The target was acylphosphatase from Candidatus Marsarchaeota.

Target sequence: MAVFALKARVWGVVQGVGFRAYARSLANSLSLSGYAKNLPDGSVEIFVQGKRESIDAFISHIKNAPPPILVQKISTQEVKPDETVKGFKIL

Starting binder sequence: SAVREMQRIYKRLVKEYKRLEKEAKRVGRKDPKVQKKMQKLKFKIYRLINMLEDAKEAYAGDPKVVKAFKKLEPKAEKLLAKLKKLM

The predicted pose of the binder on its target:
């Protein structure tokens, strides 16, 4: 069973609005592991890994996150999975 | 204190949930205005969870404070789960 991993960077109204906890709740429901980390420039870095279809669903929901969240820009890059990462962390 | 502040926020969100639960029973949980209120409450709970995670890191040098935050976070998660079932 193949494990895929993405690193994403998310810009918009994404800090101070519950976005990281939303992302964790979504990742848990999709059986994904990783983290969501606030960056100093106001963006959020996401690392997410698991089944490809679950990652695709995760990214789609992130892009369409409901108010008060507003995702204005997202970049993604496929990266190597990290088996040491368990669960989904808020950072 | 930061612990009392977050406990106060949690208690306020529980009261908001209870009022919204009663409204949902009266007018229907799928009513658009009820759904909008539930959505707003959901993100207030998400914000509290973020604050609790950040506070555990910020107060890492004070074990009593960290322990209080660790006790509160599961309560916030349970409230979130209850709200999601209602929605």
């Amino acid at each position: 069973m193949a494990v895929f991993a993405l690193k994403a960077r998310v810009w918009g109204v994404v800090q101070g609005v519950g976005f990281r906890a939303y992302a964790r709740s979504l990742a848990n429901s999709l059986s994904l592991s990783g983290y969501a980390k606030n960056l100093p420039d106001g963006s959020v870095e996401i690392f997410v890994q698991g089944k490809r279809e679950s990652i695709d669903a995760f990214i789609s929901h992130i892009k369409n996150a409901p108010p008060p969240i507003l995702v204005q820009k997202i970049s993604t890059q496929e990266v190597k999975p990290d088996e040491t990462v368990k669960g989904f962390k808020i950072l | 204190s930061a612990v009392r502040e977050m406990q106060r926020i949690y208690k306020r969100l529980v009261k908001e949930y209870k009022r919204l639960e009663k409204e949902a029973k009266r007018v229907g949980r799928k009513d658009p205005k009820v759904q909008k209120k539930m959505q707003k409450l959901k993100f207030k709970i998400y914000r509290l969870i973020n604050m609790l995670e950040d506070a555990k890191e910020a107060y890492a040098g004070d074990p009593k404070v960290v322990k209080a935050f660790k006790k509160l976070e599961p309560k916030a998660e349970k409230l979130l789960a209850k709200l999601k079932k209602l929605m």

All structures were computed rather than measured, and every statement about binding is a prediction drawn from a modelled interface.

## Mutant 1: Phe43 to Tyr

The starting design served as the initial reference. Its Phe43, on helix 2, lay against target Tyr22, Pro66, Pro68 and Ile69, and was changed to Tyr. The predicted effect was strongly negative. The binder could not be placed reliably, so no new contacts could be read, but the added hydroxyl may have been poorly suited to this largely nonpolar patch.

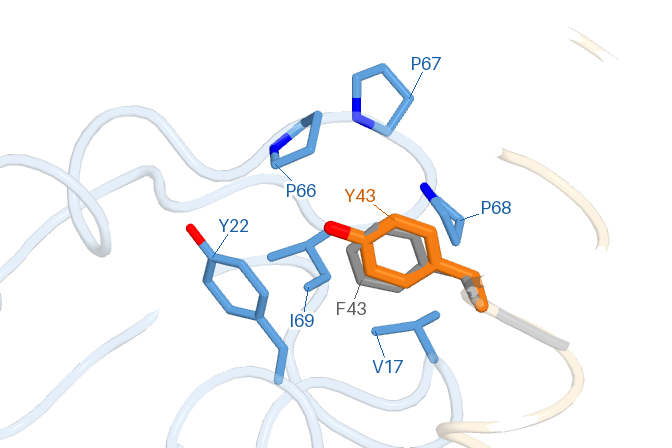
Phe43 to Tyr, with the old side chain in gray, the new one in orange, and target residues including Tyr22, Pro66, Pro68 and Ile69 in blue. Each close-up shows one of several predicted models, with close polar atoms joined by dashes; the text counts only contacts that most of the models share.

## Mutant 2: Phe43 to Thr

Binder Phe43 to Thr removed the ring from the same target patch. By the model, this mutant was far less likely to bind. No dependable arrangement of the complex emerged; a short, polar side chain probably could not span the surface that Phe had covered.

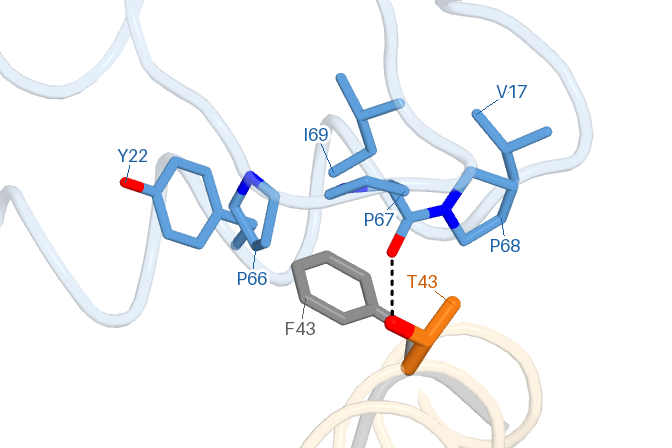
Phe43 to Thr, shown with target Tyr22, Pro66, Pro68 and Ile69.

## Mutant 3: Asp54 to Tyr

Asp54 to Tyr, on binder helix 2, replaced a residue that formed a salt bridge with target Arg20. The substitution had a large negative predicted effect and left the binder's position uncertain. Exchanging a compact carboxylate for a bulky neutral ring presumably deprived the arginine of a charged partner.

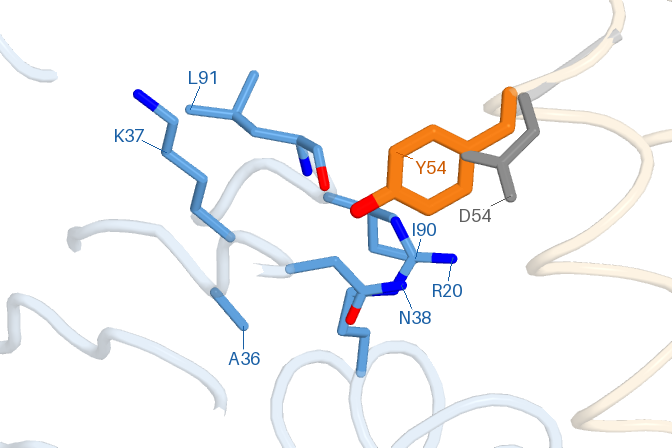
Asp54 to Tyr, overlaid on the reference pose near target Arg20, Ile90 and Leu91.

## Mutant 4: Ile49 to Phe

Ile49 of binder helix 2, which rested on target Ala21, was changed to Phe. Binding became much less likely in the model, and the complex was poorly defined. Because alanine projects so little from the target helix, the binder may have sat too close there to accommodate an aromatic ring.

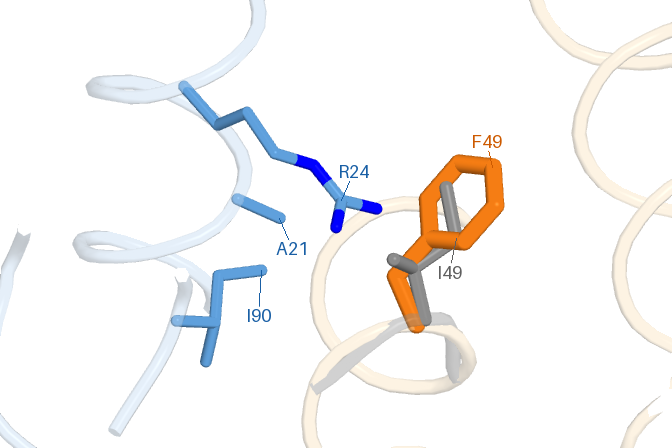
Ile49 to Phe, superimposed on the reference pose with target Ala21, Arg24 and Ile90.

## Mutant 5: Tyr46 to Trp

Tyr46 to Trp enlarged a side chain on binder helix 2 that covered target Gly18, Ala21, Tyr22 and Ser25. The prediction was sharply negative. No trustworthy binding geometry was obtained, possibly because the wider indole could not lie along the target helix as the single ring had.

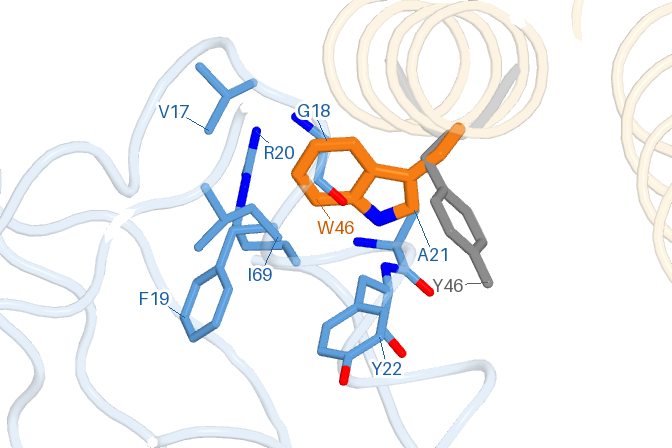
Tyr46 to Trp, placed on the reference pose beside target Gly18, Ala21 and Tyr22.

## Mutant 6: Tyr46 to Phe

Binder Tyr46 to Phe kept the ring that contacted target Gly18, Ala21, Tyr22 and Ser25, removing only its hydroxyl. The model rated this mutant far less likely to bind and gave it no clear placement. The hydroxyl appeared to matter, although it made no hydrogen bond to the target in the reference, so the contacts did not explain the size of the loss.

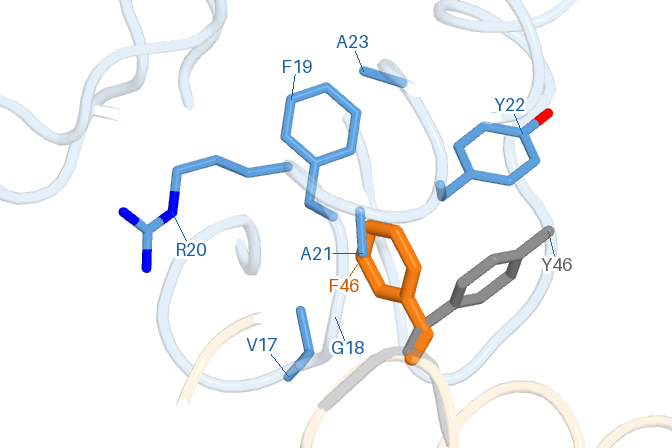
Tyr46 to Phe, overlaid on the reference pose with target Gly18, Ala21 and Tyr22.

## Mutant 7: Phe43 to Leu

Binder Phe43 to Leu put an aliphatic side chain in place of the ring facing target Tyr22, Pro66, Pro68 and Ile69. A strongly negative effect was predicted, with no reliable structure for the complex. Hydrophobic character alone seemed insufficient; the broad, flat face of Phe may have better suited the target's tyrosine and proline rings.

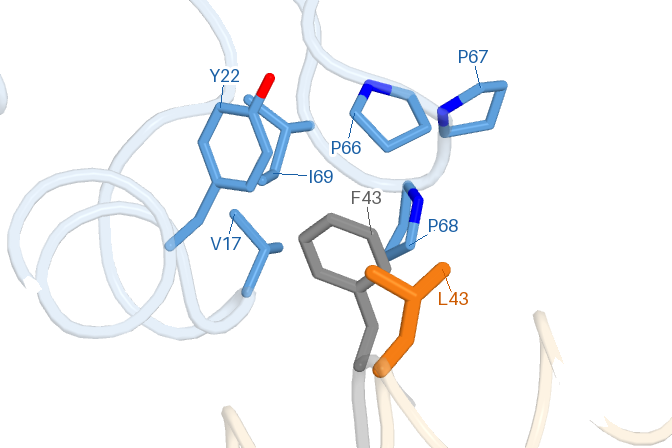
Phe43 to Leu, beside target Tyr22 and the Pro66 to Ile69 loop.

## Mutant 8: Gln39 to Met

Gln39, on binder helix 2, touched target Pro66 and was changed to Met. This mutant was much less likely to bind, by the model, and its orientation on the target was unresolved. Methionine is ordinarily a reasonable neighbour for proline, and the original contact offered no explanation.

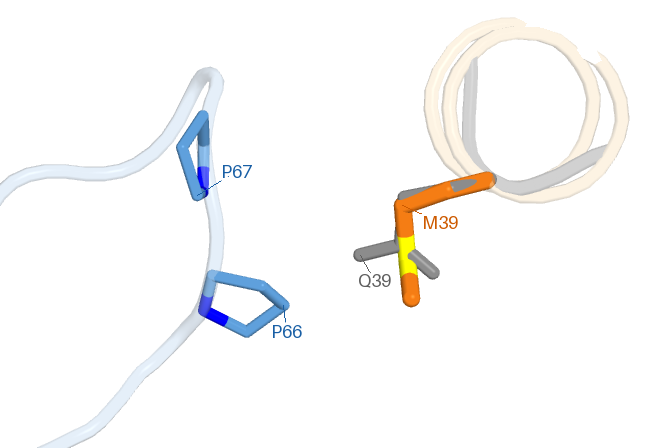
Gln39 to Met, superimposed on the reference pose near target Pro66 and Pro67.

## Mutant 9: Phe43 to Ser

Binder Phe43 to Ser left a very small polar group where the ring had met target Tyr22 and the proline-rich loop. The predicted effect was large and negative. The two proteins adopted no convincing arrangement, consistent with the loss of most of the nonpolar surface at this position.

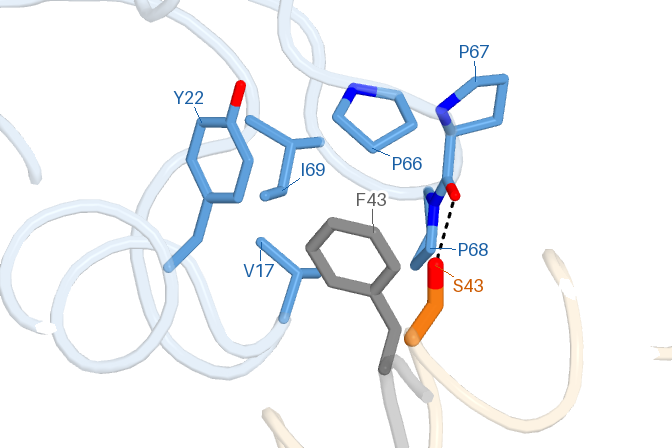
Phe43 to Ser, with target Tyr22, Pro66, Pro68 and Ile69.

## Mutant 10: Phe43 to Glu

Binder Phe43 to Glu introduced a negative charge at the position contacting target Tyr22, Pro66, Pro68 and Ile69. Modelled binding was far less likely, and no credible interface formed. Beyond the loss of the ring, a carboxylate would probably have had to shed water without finding a positive partner in this patch.

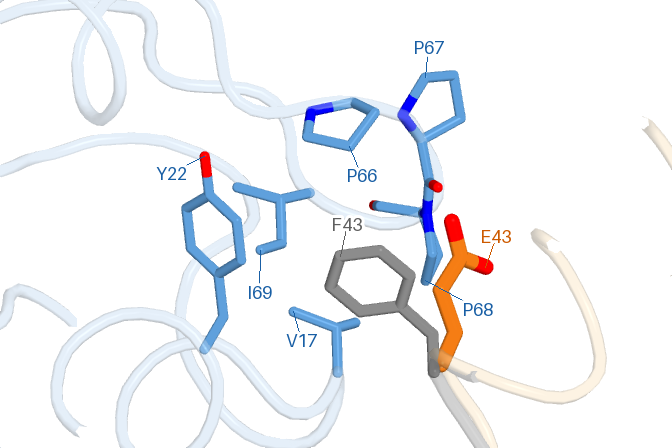
Phe43 to Glu, laid over the reference pose with target Tyr22, Pro66, Pro68 and Ile69.

## Mutant 11: Phe43 to Ile

Binder Phe43 to Ile exchanged the ring resting on target Tyr22, Pro66, Pro68 and Ile69 for a branched, nonpolar side chain. The mutant was predicted to be much less likely to bind, and its placement on the target remained uncertain. Like leucine, isoleucine probably lacked the reach and flat face needed to cover this patch.

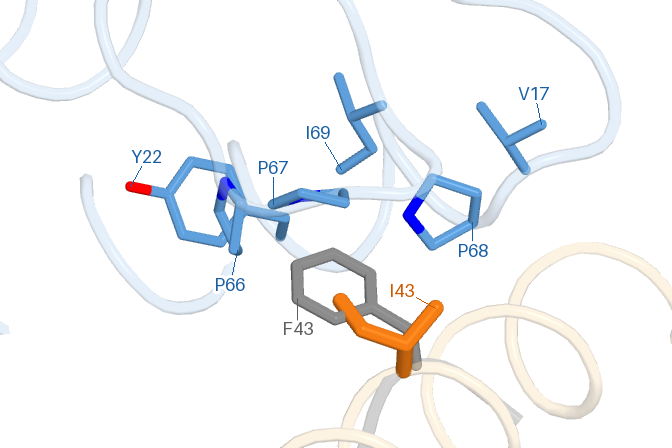
Phe43 to Ile, shown with target Tyr22, Pro66, Pro68 and Ile69.

## Mutant 12: Glu53 to Lys

Glu53 to Lys reversed the charge of a residue on binder helix 2 that paired with target Arg24 and leaned on target Ile90. The model predicted a strongly negative effect and could not position the binder with confidence. Repulsion between the new lysine and the arginine was a plausible cause.

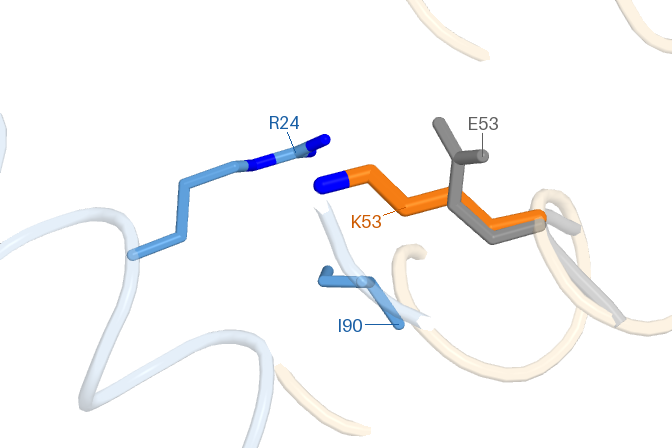
Glu53 to Lys, overlaid on the reference pose beside target Arg24 and Ile90.

## Mutant 13: Asn50 to Asp

Asn50 to Asp exchanged an amide for a carboxylate on binder helix 2. The asparagine had contacted target Gly18 and Arg20 and hydrogen-bonded to the backbone of target Ala21. By the model, the mutant was far more likely to bind, and it became the reference.

Asp50 kept those contacts and added both a salt bridge with target Arg20 and a hydrogen bond to its backbone. Binder Tyr46 also gained a hydrogen bond to target Ser25. Target Arg20 and Ala21 lay in the first turn of a helix, where free backbone NH groups attract negative charge. Aspartate probably satisfied those groups and the arginine together, with almost no change in size.

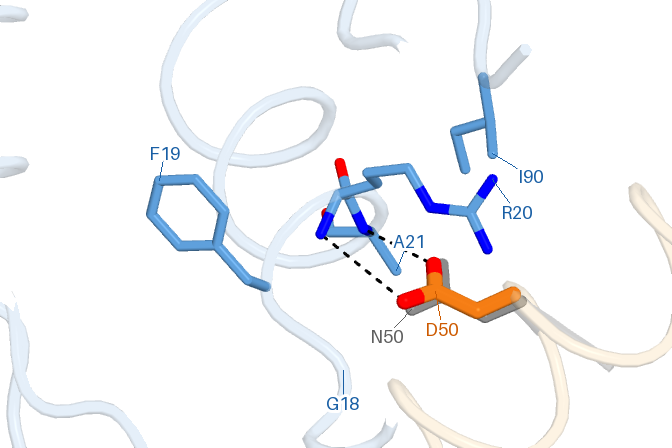
Asn50 to Asp, with target Gly18, Phe19, Arg20 and Ala21.

## Mutant 14: Phe43 to Leu

Binder Phe43 to Leu was next made with Asp50 present, where the ring still lay against target Tyr22, Pro66, Pro68 and Ile69. The predicted effect was negative, and Phe43 was retained.

Of the four target residues, Leu43 reached only Pro66. Binder Asp50 gained a backbone hydrogen bond with target Arg20, while binder Glu73 lost its salt bridge to target Arg24. Reduced coverage of the nonpolar patch was the likely cost. The penalty was milder than in the starting design, suggesting that Asp50 helped hold the complex in place.

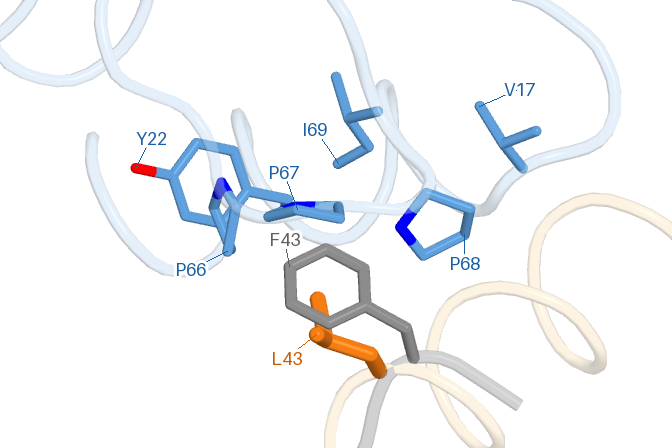
Phe43 to Leu, shown against target Tyr22, Pro66, Pro68 and Ile69.

## Mutant 15: Glu57 to Arg

Glu57 to Arg reversed a charge farther along binder helix 2, at a position with no persistent target contact. Binding was predicted to be more likely, and this mutant, carrying Asp50 and Arg57, became the reference.

Arg57 hydrogen-bonded to the backbone of target Ile90 and lay against target Leu91, both in a strand. It also came near the like charge of target Arg20, but the contacts won by its long side chain apparently outweighed any repulsion.

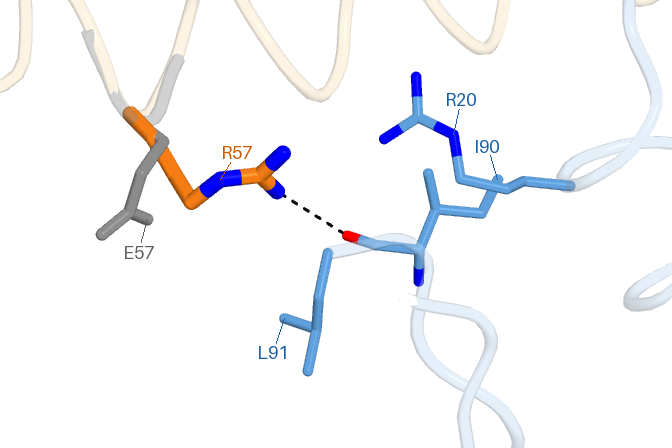
Glu57 to Arg, with target Arg20, Ile90 and Leu91.

## Mutant 16: Arg47 to Ser

Arg47 of binder helix 2, which in the reference touched target Gly16 and hydrogen-bonded to its backbone, was changed to Ser. The predicted effect was roughly neutral, and the substitution was not kept. Ser47 only grazed target Gly16 and Gly18, implying that the arginine's hold on this loop contributed little overall.

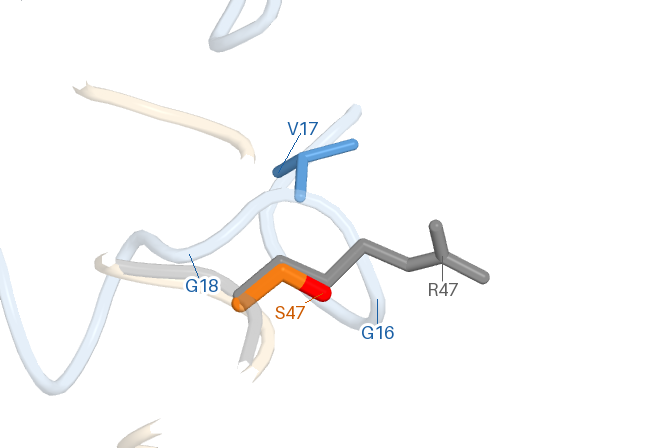
Arg47 to Ser, beside target Gly16, Val17 and Gly18.

## Mutant 17: Glu77 to Asp

Glu77 to Asp shortened a side chain on binder helix 3 that formed a salt bridge with target Arg24. The model found the mutant about as likely to bind as the reference, which stayed in place. Asp77 preserved the bridge, so either length of acidic side chain seemed adequate.

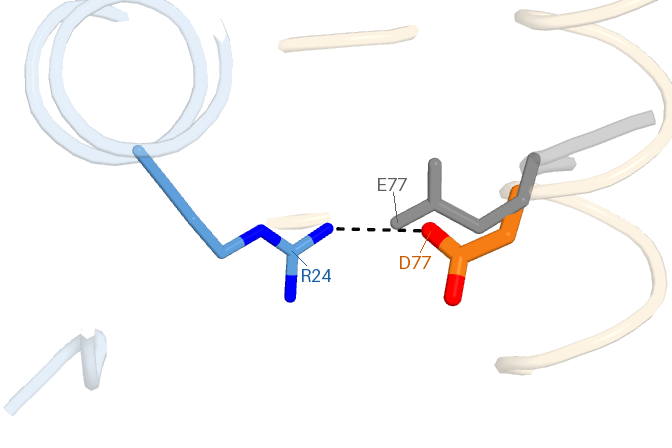
Glu77 to Asp, with target Arg24.

## Mutant 18: Lys84 to Val

Lys84, on binder helix 3, hydrogen-bonded to target Ser25 and was changed to Val. Predicted binding was essentially unchanged, and Lys84 was retained. Val84 made no lasting contact with the target, and binder Tyr46 also lost its hydrogen bond to the serine. Neither bond therefore appeared essential in this background.

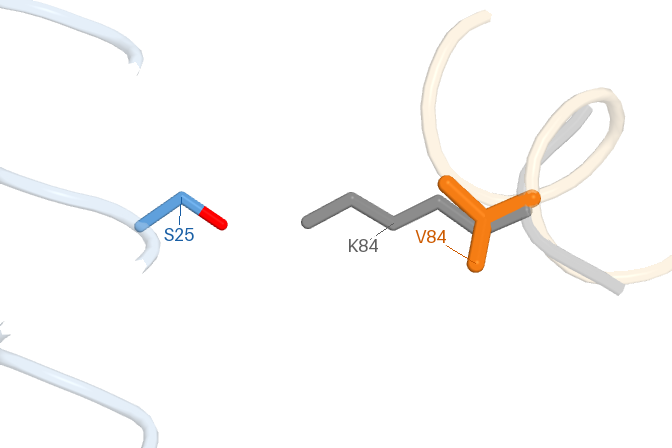
Lys84 to Val, near target Ser25.

## Mutant 19: Glu53 to Gln

Binder Glu53 to Gln neutralized the residue that bridged to target Arg24 and touched target Ile90. There was no appreciable predicted effect, and the reference stood.

Gln53 kept the Ile90 contact but lost the salt bridge, perhaps at little cost because binder Glu73 and Glu77 also paired with the arginine. Removing the charge thus seemed easier to tolerate than reversing it, although Lys had been tested only in the starting design.

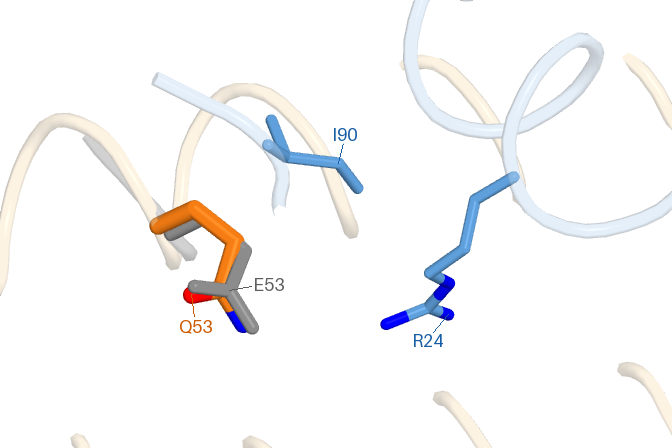
Glu53 to Gln, with target Arg24 and Ile90.

## The resulting design and the target's preferences

The best design was mutant 15, which combined Asn50 to Asp with Glu57 to Arg. It had a confidently modelled interface and was predicted to be far more likely to bind than the starting design.

Final binder sequence: SAVREMQRIYKRLVKEYKRLEKEAKRVGRKDPKVQKKMQKLKFKIYRLIDMLEDAKRAYAGDPKVVKAFKKLEPKAEKLLAKLKKLM

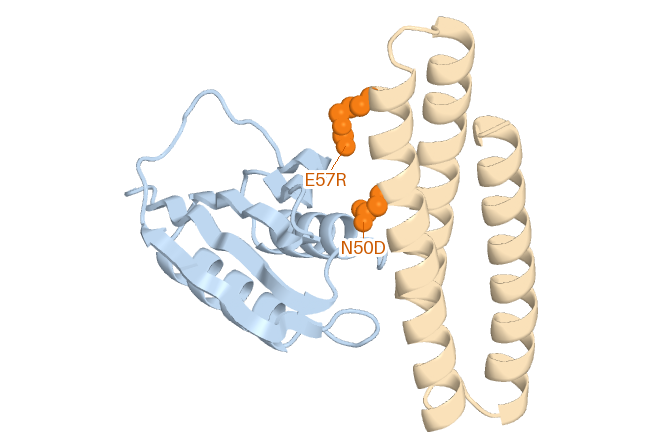
The whole final complex, with the target in pale blue, the binder in pale orange, and the substituted side chains Asp50 and Arg57 as orange spheres.

The predictions favored a binder whose helix 2 joined aromatic packing to well-placed charges. Asp at binder position 50 gave the largest gain, engaging target Arg20 and the backbone at the start of its helix. Arg at binder position 57 extended the interface to target Ile90 and Leu91. Phe was preferred at binder position 43, against target Tyr22 and the proline-rich loop, where smaller, aliphatic, hydroxylated and charged replacements all fared worse.

The model also favored keeping binder Tyr46 along the target helix, Ile49 against target Ala21, Asp54 opposite target Arg20, and Gln39, although the last was not among the final contacts. These preferences were less certain, since they were tested only in the starting design, whose modelled complex seemed easily disrupted.

Around target Arg24, binder Glu53, Glu73 and Glu77 supplied an acidic surface that tolerated neutralizing position 53 or shortening position 77, while binder Arg47 and Lys84 were each replaceable. The changes to avoid, by these predictions, were altering the rings at binder positions 43 and 46, adding aromatic bulk at 49 or 54, and placing a positive charge at 53.